# Nanobody substitutions against a Chamaesiphon NADAR domain protein

A helical leucine, flanked by polar and charged residues, marks this site on a NADAR domain-containing protein from Chamaesiphon. All structures and outcomes here are computed: "better" and "poorer" reflect predicted interfaces, not measured affinities.

Target: MRIYFYKVNAPYGCFSNFSPHSIQMPPKTANESVSKHWATVEHYYQAHKFCGTKFEYLMTQIQAAPTPEQAAQIGRSCQECYHPDWNLRKCEIMYRAIWQKFSSHLDIQQVLLATLDAEIIEDSPVDYFWGCGTDRTGQNHLGQILMRVRADLQARNAERTVMPDG

Starting nanobody: QVQLQESGGGLVQAGGSLRLSCAKSGRTYRNDPWGWFRQAPGKEREFVAAINDNLGYPNYADSVKGRFTILRDKGMNTAYLQMNSLEPEDTAVYYCAALLVLRGRNPSKTFWGQGTQVTVSS

Modelled complex:
Amino acid sequence: MRIYFYKVNAPYGCFSNFSPHSIQMPPKTANESVSKHWATVEHYYQAHKFCGTKFEYLMTQIQAAPTPEQAAQIGRSCQECYHPDWNLRKCEIMYRAIWQKFSSHLDIQQVLLATLDAEIIEDSPVDYFWGCGTDRTGQNHLGQILMRVRADLQARNAERTVMPDG
Amino acid sequence: QVQLQESGGGLVQAGGSLRLSCAKSGRTYRNDPWGWFRQAPGKEREFVAAINDNLGYPNYADSVKGRFTILRDKGMNTAYLQMNSLEPEDTAVYYCAALLVLRGRNPSKTFWGQGTQVTVSS
Repeated sequence: MRIYFYKVNAPYGCFSNFSPHSIQMPPKTANESVSKHWATVEHYYQAHKFCGTKFEYLMTQIQAAPTPEQAAQIGRSCQECYHPDWNLRKCEIMYRAIWQKFSSHLDIQQVLLATLDAEIIEDSPVDYFWGCGTDRTGQNHLGQILMRVRADLQARNAERTVMPDG
Repeated sequence: QVQLQESGGGLVQAGGSLRLSCAKSGRTYRNDPWGWFRQAPGKEREFVAAINDNLGYPNYADSVKGRFTILRDKGMNTAYLQMNSLEPEDTAVYYCAALLVLRGRNPSKTFWGQGTQVTVSS
């Protein structure tokens, strides 16, 4: 069984990085002890392109962006400004954000868990890395991360379940 | 401390193939992202390929997609870069890189190997 998602207002829209499900994330450095608020996964993902570079002022602008669309615009505005290792880092950054989103918002956690073992696919018409692209031949890394978070949540929840002797 | 050692570089004719290896030792986490970068003379180091076992799928630079394959032997702590259809433009020092991901305090740190030379003659 396959589940396609894309737009926030459509079925499974809560799987979109643009969904309005805020996350509290650990500090990015050992010198920071306070968790930081991010309005969406998209804000977090886009900001971390610049973490550890001289362009960290863009992280602040992205975090303050009023919409995920504006966060994405800023995040795409200077590819030459990205951390040189960004392509090694980006999937791990995305996984951390999506884990926090689905572990802290119980309503959408249940939506994700209810998909059981279905294949989850971001039906993006343009993104061949994160989604399936126009012809649905893309790599679907976002769907893969969602399925991995689903599996990790299933494992965590099984360990927490205690049934009384009856 | 992560330690990375590359091997398998050398001289090859255009159209040929090489397989690079990277051995990882020291303190590691099984799911850390792992990959390859390269640096040609007079150019900046550029991304080639990466794999993250948590996600299961490799990621490639456009310039090598379809020609290069990254593989990981989890039992041997070894990653490979299979390079086919080599072109003179692929001539570079190839570096293995691993991202050590530390939960909680979070800085992730990239560790680099010493590099192995690949030379593609026309």

Numbering is sequential along each chain. The leucine is target Leu88, which meets binder Pro33, Phe37 and Leu99. The binder's CDR2 lies against target Cys91 and the helix bearing Ile145, while CDR3 reaches target Asp85, Arg89, Glu92 and Arg96. Each variant is made from the incumbent, the best design so far.

## 1. Val101Arg, Thr110Lys

In CDR3, Val101 rests against target Glu92, and Thr110 hydrogen-bonds to target Asp85 and Arg89. The variant is a far poorer predicted binder than the starting design. It has no reliable placement, perhaps because the added positive charges approach target Arg89 and Arg96.

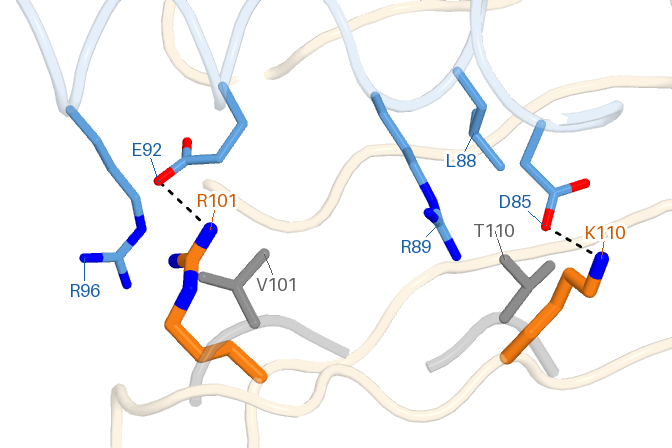
Thr110Lys and Val101Arg, with old side chains gray and new ones orange, beside target Asp85, Arg89, Glu92 and Arg96 in blue. In every panel, a dashed line is a polar contact in that particular model; a bond that most other predictions lack is treated as absent in the text.

## 2. Asn31Gln, Gly104Ala

Asn31 in CDR1 has no consistent partner, and Gly104 in CDR3 only grazes target Pro26. The result is a much poorer predicted binder, with an uncertain complex. The contacts do not explain this, though glycine may permit a loop shape that alanine resists.

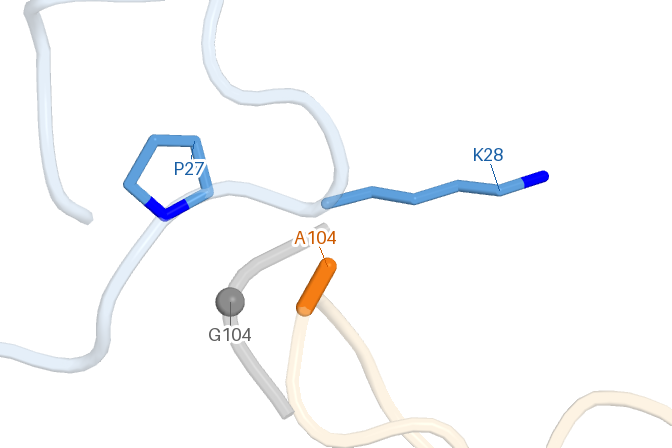
Gly104Ala near target Pro27 and Lys28.

## 3. Pro33Phe, Asn59Gln, Asn106Thr, Thr110Arg

Pro33 in CDR1 sits on target Leu88. Asn59 in CDR2 hydrogen-bonds to the target's Asn87 backbone and touches its Phe129, while Asn106 bonds to target Arg96, and Thr110 to target Asp85 and Arg89. Together the substitutions give a far poorer predicted binder. No dependable arrangement emerges, plausibly because these hydrogen bonds need side chains of particular lengths.

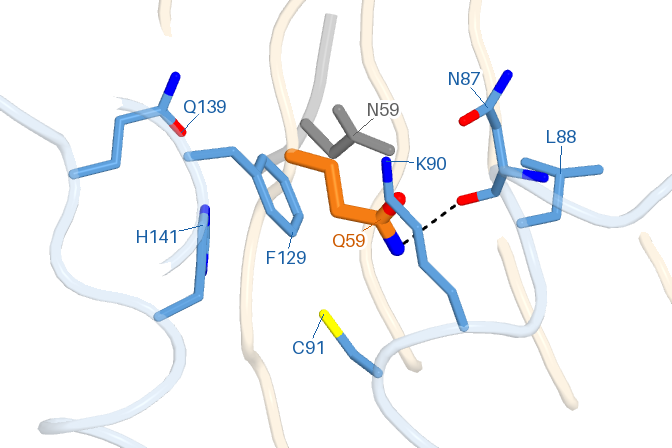
Asn59Gln among target Asn87, Phe129 and His141.

## 4. Asn31His, Leu55Arg, Ala97Leu, Leu99Phe

Asn31 lacks a steady contact, and Leu55 in CDR2 lies against target Cys91 and Ile145. In CDR3, Ala97 brushes target Leu88, while Leu99 leans on both that residue and target Arg89. This is a much poorer predicted binder, without a trustworthy pose. Charge on a nonpolar patch or crowding around Leu88 could be responsible.

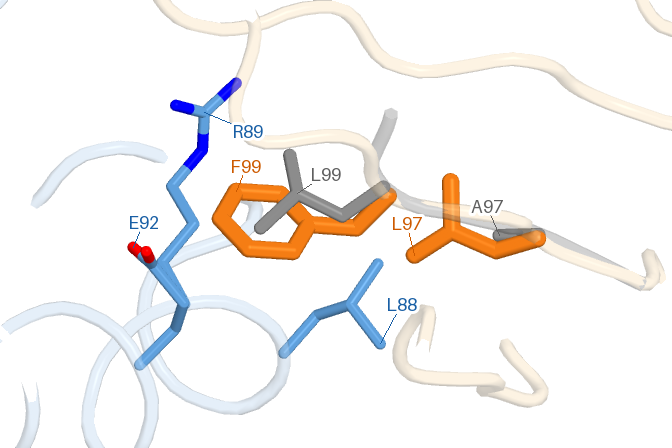
Leu99Phe and Ala97Leu, overlaid on the earlier design's pose, with target Leu88, Arg89 and Glu92.

## 5. Pro33Leu, Leu99Val

Both original residues contact target Leu88, and Leu99 also meets target Arg89. Replacing them makes a far poorer predicted binder. Its placement is unresolved even though both positions stay nonpolar, which suggests that shape matters here.

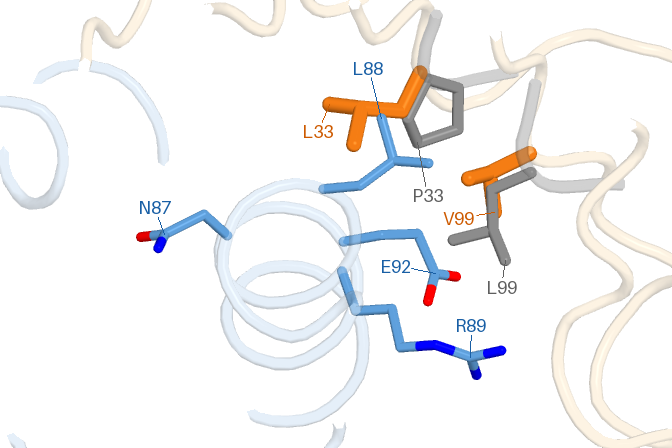
Pro33Leu and Leu99Val, overlaid on the earlier design's pose, around target Leu88 and Arg89.

## 6. Ala98Lys, Leu99Ile

Ala98 in CDR3 skims target Leu88, beside Leu99's contact with target Leu88 and Arg89. The variant is a much poorer predicted binder, so the starting design remains the incumbent. No new contacts can be assigned reliably. Lysine may disturb the loop's base, or isoleucine's branch near the backbone may fit badly.

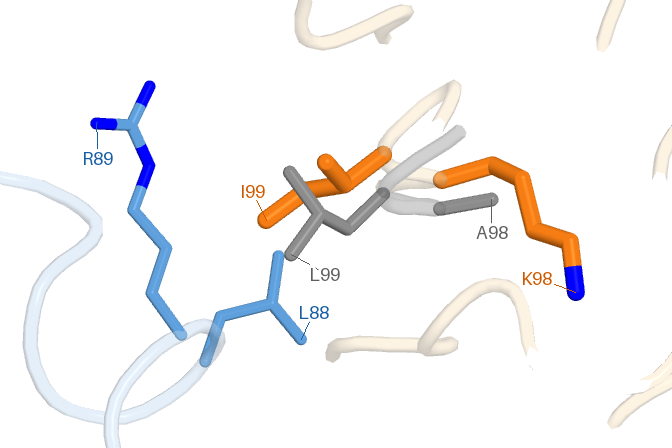
Leu99Ile and Ala98Lys beside target Leu88 and Arg89.

## 7. Arg105Tyr, Pro107Gly

These CDR3 residues make glancing contact with a target loop, Arg105 at Pro27 and Ala30, and Pro107 at Lys28. The pair yields a better predicted binder, and both substitutions carry forward.

Tyr105 lies against target Thr29 and Ala30, and the Gly107 backbone hydrogen-bonds to target Arg96. Binder Asn106 gains contact with target Pro26 and a backbone-to-backbone bond with target Pro27, while binder Ser108 bonds to target Arg89. A broad ring and a freer backbone probably help CDR3 settle, though their contributions are not separated.

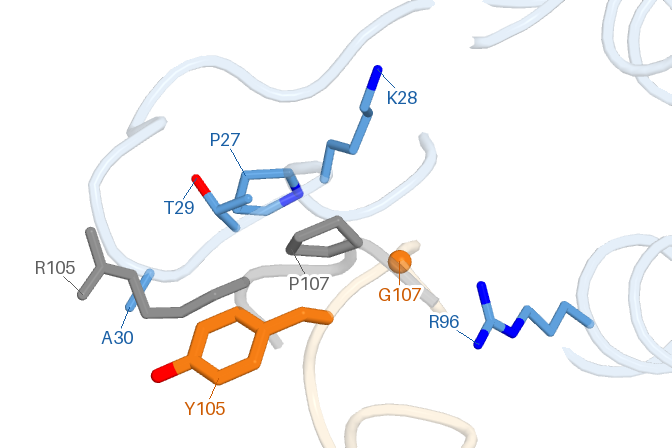
Arg105Tyr and Pro107Gly with target Pro27 to Ala30 and Arg96.

## 8. Arg30Trp, Ala50Ser, Leu99Asp, Tyr105Leu

Arg30 in CDR1 has no regular partner, and Ala50 in CDR2 grazes target Asn87 and Leu88. Leu99 covers target Leu88 and Arg89, and Tyr105 covers target Thr29 and Ala30. Against the new incumbent, this is a far poorer predicted binder.

The nanobody docks differently. Asp99 touches target Val126 and bonds to its backbone, while the other new residues make only faint contacts. The cost of burying a carboxylate against Leu88 may disfavor the original pose.

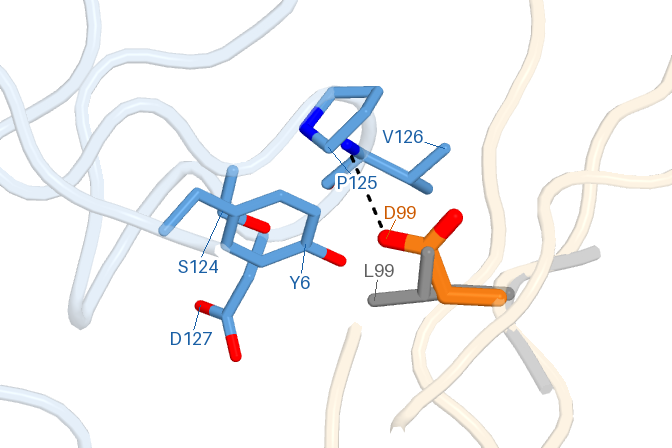
Leu99Asp, with the old binder overlaid on the new pose, near target Tyr6 and Ser124 to Asp127.

## 9. Leu102Phe, Gly107Met

In CDR3, Leu102 lightly touches target Arg96, to which the Gly107 backbone bonds. Predicted binding is essentially unchanged, and the incumbent stays.

Phe102 finds no steady partner, and Met107 only brushes target Lys28, Thr29 and Arg96. A new salt bridge between binder Arg103 and target Glu92 may offset the lost hydrogen bond.

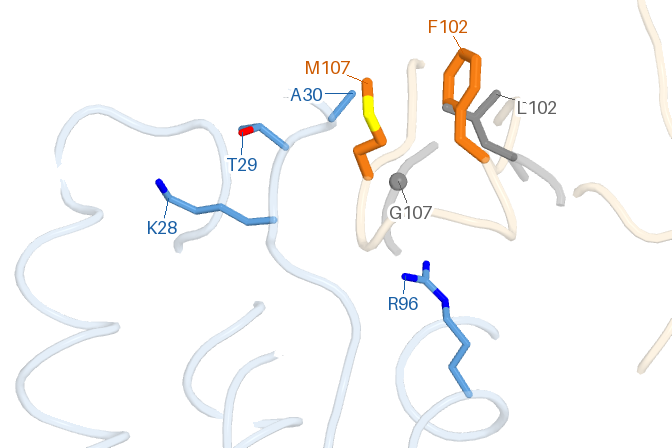
Gly107Met and Leu102Phe near target Lys28, Thr29 and Arg96.

## 10. Leu55Ile, Tyr57Ile

In the incumbent's CDR2, Leu55 meets target Cys91 and Tyr95, and Tyr57 meets target Gln139 and Gln144. The variant is a better predicted binder and becomes the incumbent.

Ile55 contacts target Cys91, Gln144 and Ile145, and Ile57 adds target His141 to tyrosine's partners, although binder Pro33 loosens from target Leu88. Compact, branched side chains seem to fit this helical surface more closely.

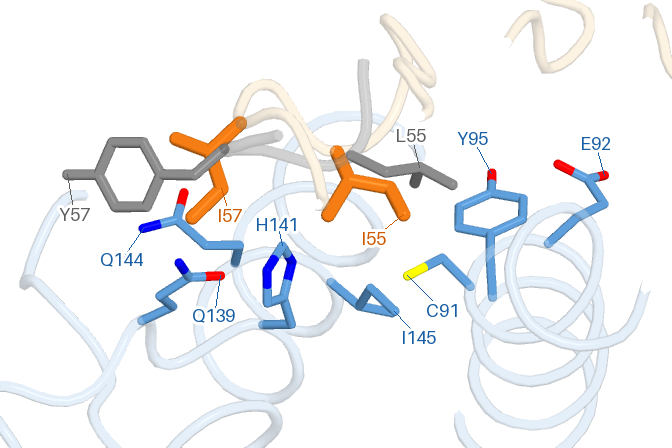
Leu55Ile and Tyr57Ile against target Cys91, His141, Gln144 and Ile145.

## 11. Leu99Phe, Tyr105Leu, Ser108Val, Lys109Tyr

Within CDR3, Leu99 rests on target Leu88 and Arg89, and Tyr105 on target Thr29 and Ala30. Ser108 hydrogen-bonds to Arg89, which Lys109 just reaches. The combination is a far poorer predicted binder.

Phe99 adds target Glu92, and Leu105 touches target Pro27 and Thr29 while its backbone bonds to target Arg96. However, Val108 loses the Arg89 bond, Tyr109 has no lasting contact, and binder Asn106 leaves target Pro26. Weaker anchoring of CDR3 may outweigh the gains.

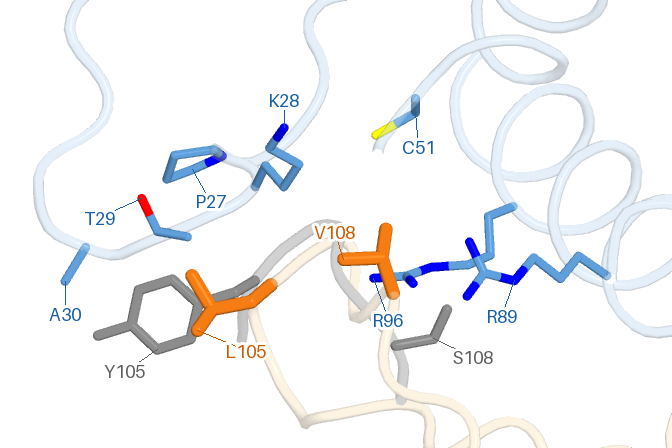
Tyr105Leu and Ser108Val with target Pro27, Thr29, Arg89 and Arg96.

## 12. Leu99Phe, Tyr105Lys

Leu99 again starts against target Leu88 and Arg89, and Tyr105 against target Thr29 and Ala30. A poorer predicted binder results.

Phe99 extends to target Glu92, which binder Val101 loses. Lys105 holds no steady contact, and binder Asn106 gives up hydrogen bonds to target Pro27 and Tyr44. A flexible, charged chain probably supports this loop less well than a ring, though Phe99 may share the blame.

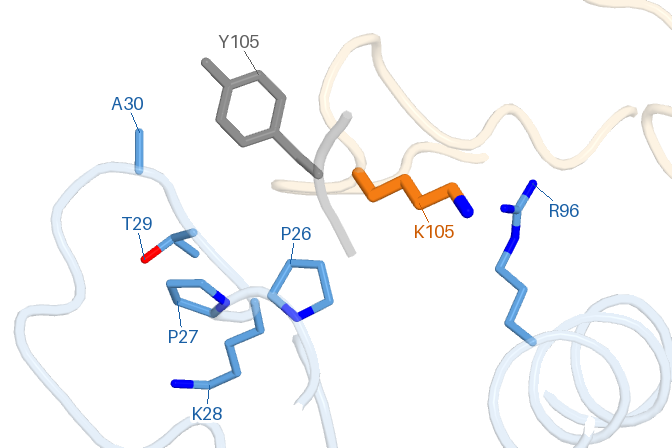
Tyr105Lys beside target Pro26 to Ala30 and Arg96.

## 13. Asn54Phe, Ile55Phe

In CDR2, Asn54 has marginal contact with target Glu92 and Arg148, while Ile55 sits on target Cys91, Gln144 and Ile145. The phenylalanines make a poorer predicted binder.

Phe54 engages target Tyr95 and Arg148, and Phe55 meets target Cys91, Tyr95 and Ile145. Meanwhile, binder Tyr105 and Asn106 lose packing against the target loop, so extra bulk in CDR2 may shift CDR3.

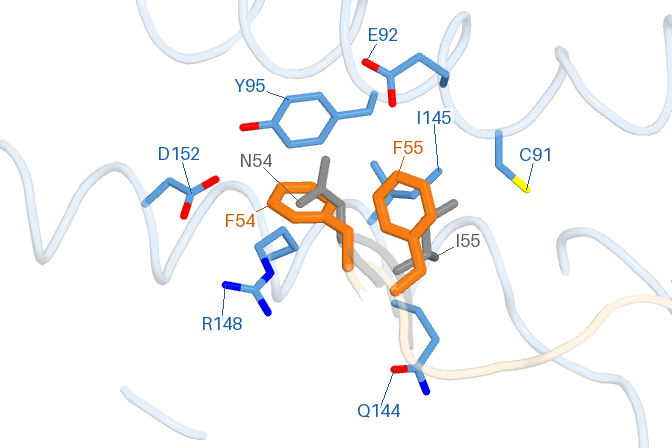
Ile55Phe and Asn54Phe among target Cys91, Tyr95, Ile145 and Arg148.

## 14. Asn52Lys, Ile55Trp

Asn52 in CDR2 grazes target Glu92, and Ile55 occupies the target's Cys91, Gln144 and Ile145 patch. This variant is a poorer predicted binder than the incumbent.

Lys52 forms a salt bridge with Glu92, but Trp55 trades Cys91 and Gln144 for target Arg148, and binder Ile57 loses target Gln139. Tryptophan is probably too large for isoleucine's place.

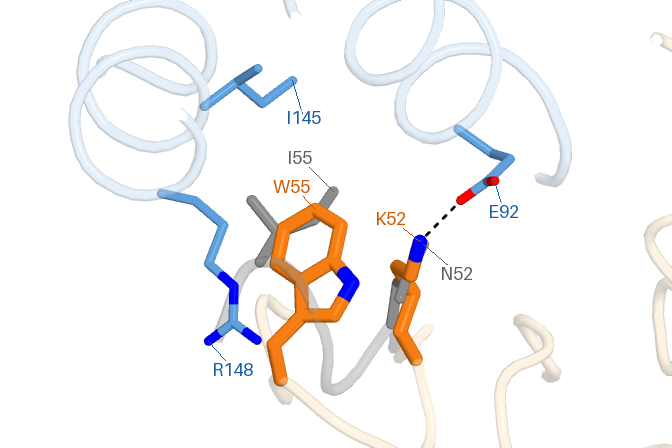
Ile55Trp and Asn52Lys, with the old binder overlaid on the new pose, near target Glu92, Ile145 and Arg148.

## 15. Gly35Leu, Asn54Ser

Gly35 in CDR1 just reaches target Leu88, and Asn54 skims target Glu92 and Arg148. The outcome is a much poorer predicted binder, with no convincing pose. Glycine may leave room for Leu88 that leucine fills, although the serine's effect is not isolated.

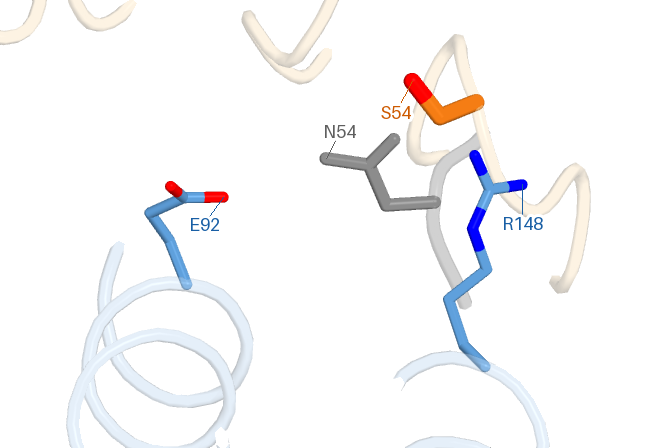
Asn54Ser, overlaid on the earlier design's pose, with target Glu92 and Arg148.

## 16. Pro33Thr, Val101Ser, Ser108Leu, Lys109Asn

Pro33 now only brushes target Leu88 and Glu92, and Val101 rests on the latter. Ser108 hydrogen-bonds to target Arg89, which Lys109 grazes. The variant is a better predicted binder, and all its substitutions are kept.

Thr33 restores packing on Leu88, and Ser101 hydrogen-bonds to target Arg96. Leu108 bonds to Arg89 through its backbone and lies across target Arg89, Glu92, Ile93 and Arg96. Asn109 stays peripheral, and binder Asn106 loses packing on target Tyr44. Leucine plausibly buries Ile93 and the aliphatic stems of its charged neighbors, but no single substitution can take the credit.

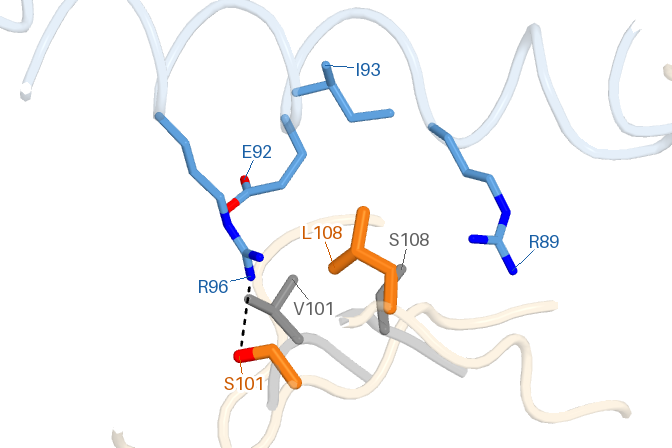
Ser108Leu and Val101Ser against target Arg89, Glu92, Ile93 and Arg96.

## The resulting design

Variant 16 is the best overall and a far better predicted binder than the start, with a confidently modelled interface. It carries Pro33Thr, Leu55Ile, Tyr57Ile, Val101Ser, Arg105Tyr, Pro107Gly, Ser108Leu and Lys109Asn.

Final nanobody: QVQLQESGGGLVQAGGSLRLSCAKSGRTYRNDTWGWFRQAPGKEREFVAAINDNIGIPNYADSVKGRFTILRDKGMNTAYLQMNSLEPEDTAVYYCAALLSLRGYNGLNTFWGQGTQVTVSS

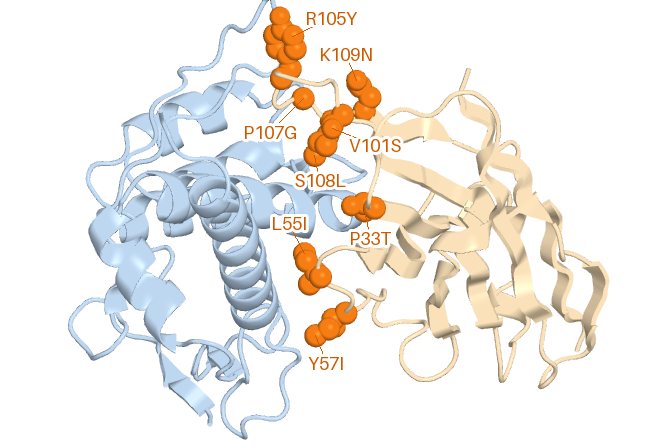
The final complex, with the target pale blue, the binder pale orange and side chains that differ from the start as orange spheres.

## What this target wants

Every variant combines substitutions, so preferences at single positions are inferences. Around target Leu88, the predictions favor a close enclosure of binder Thr33, Phe37, Ala50 and Leu99. Every variant that replaces Leu99 or enlarges nearby Gly35, Ala97 or Ala98 is a poorer predicted binder.

In CDR2, they favor medium-sized aliphatic residues, with Ile55 on target Cys91 and Ile145, and Ile57 on target His141 and Gln144. Asn59 supplies a short amide for the target's Asn87 backbone.

In CDR3, they favor an aromatic Tyr105 along target Pro27 to Ala30 and a nonpolar Leu108 reaching target Ile93. Small polar residues serve the charged partners: Ser101 and Asn106 for target Arg96, and Thr110 for target Asp85 and Arg89.

The predictions argue against aromatic or charged residues at binder position 55, large hydrophobic ones at 33, positive charges at 101 and 110, and possibly any loss of Gly104. A new local contact appears to be worth little when it loosens the rest of the interface.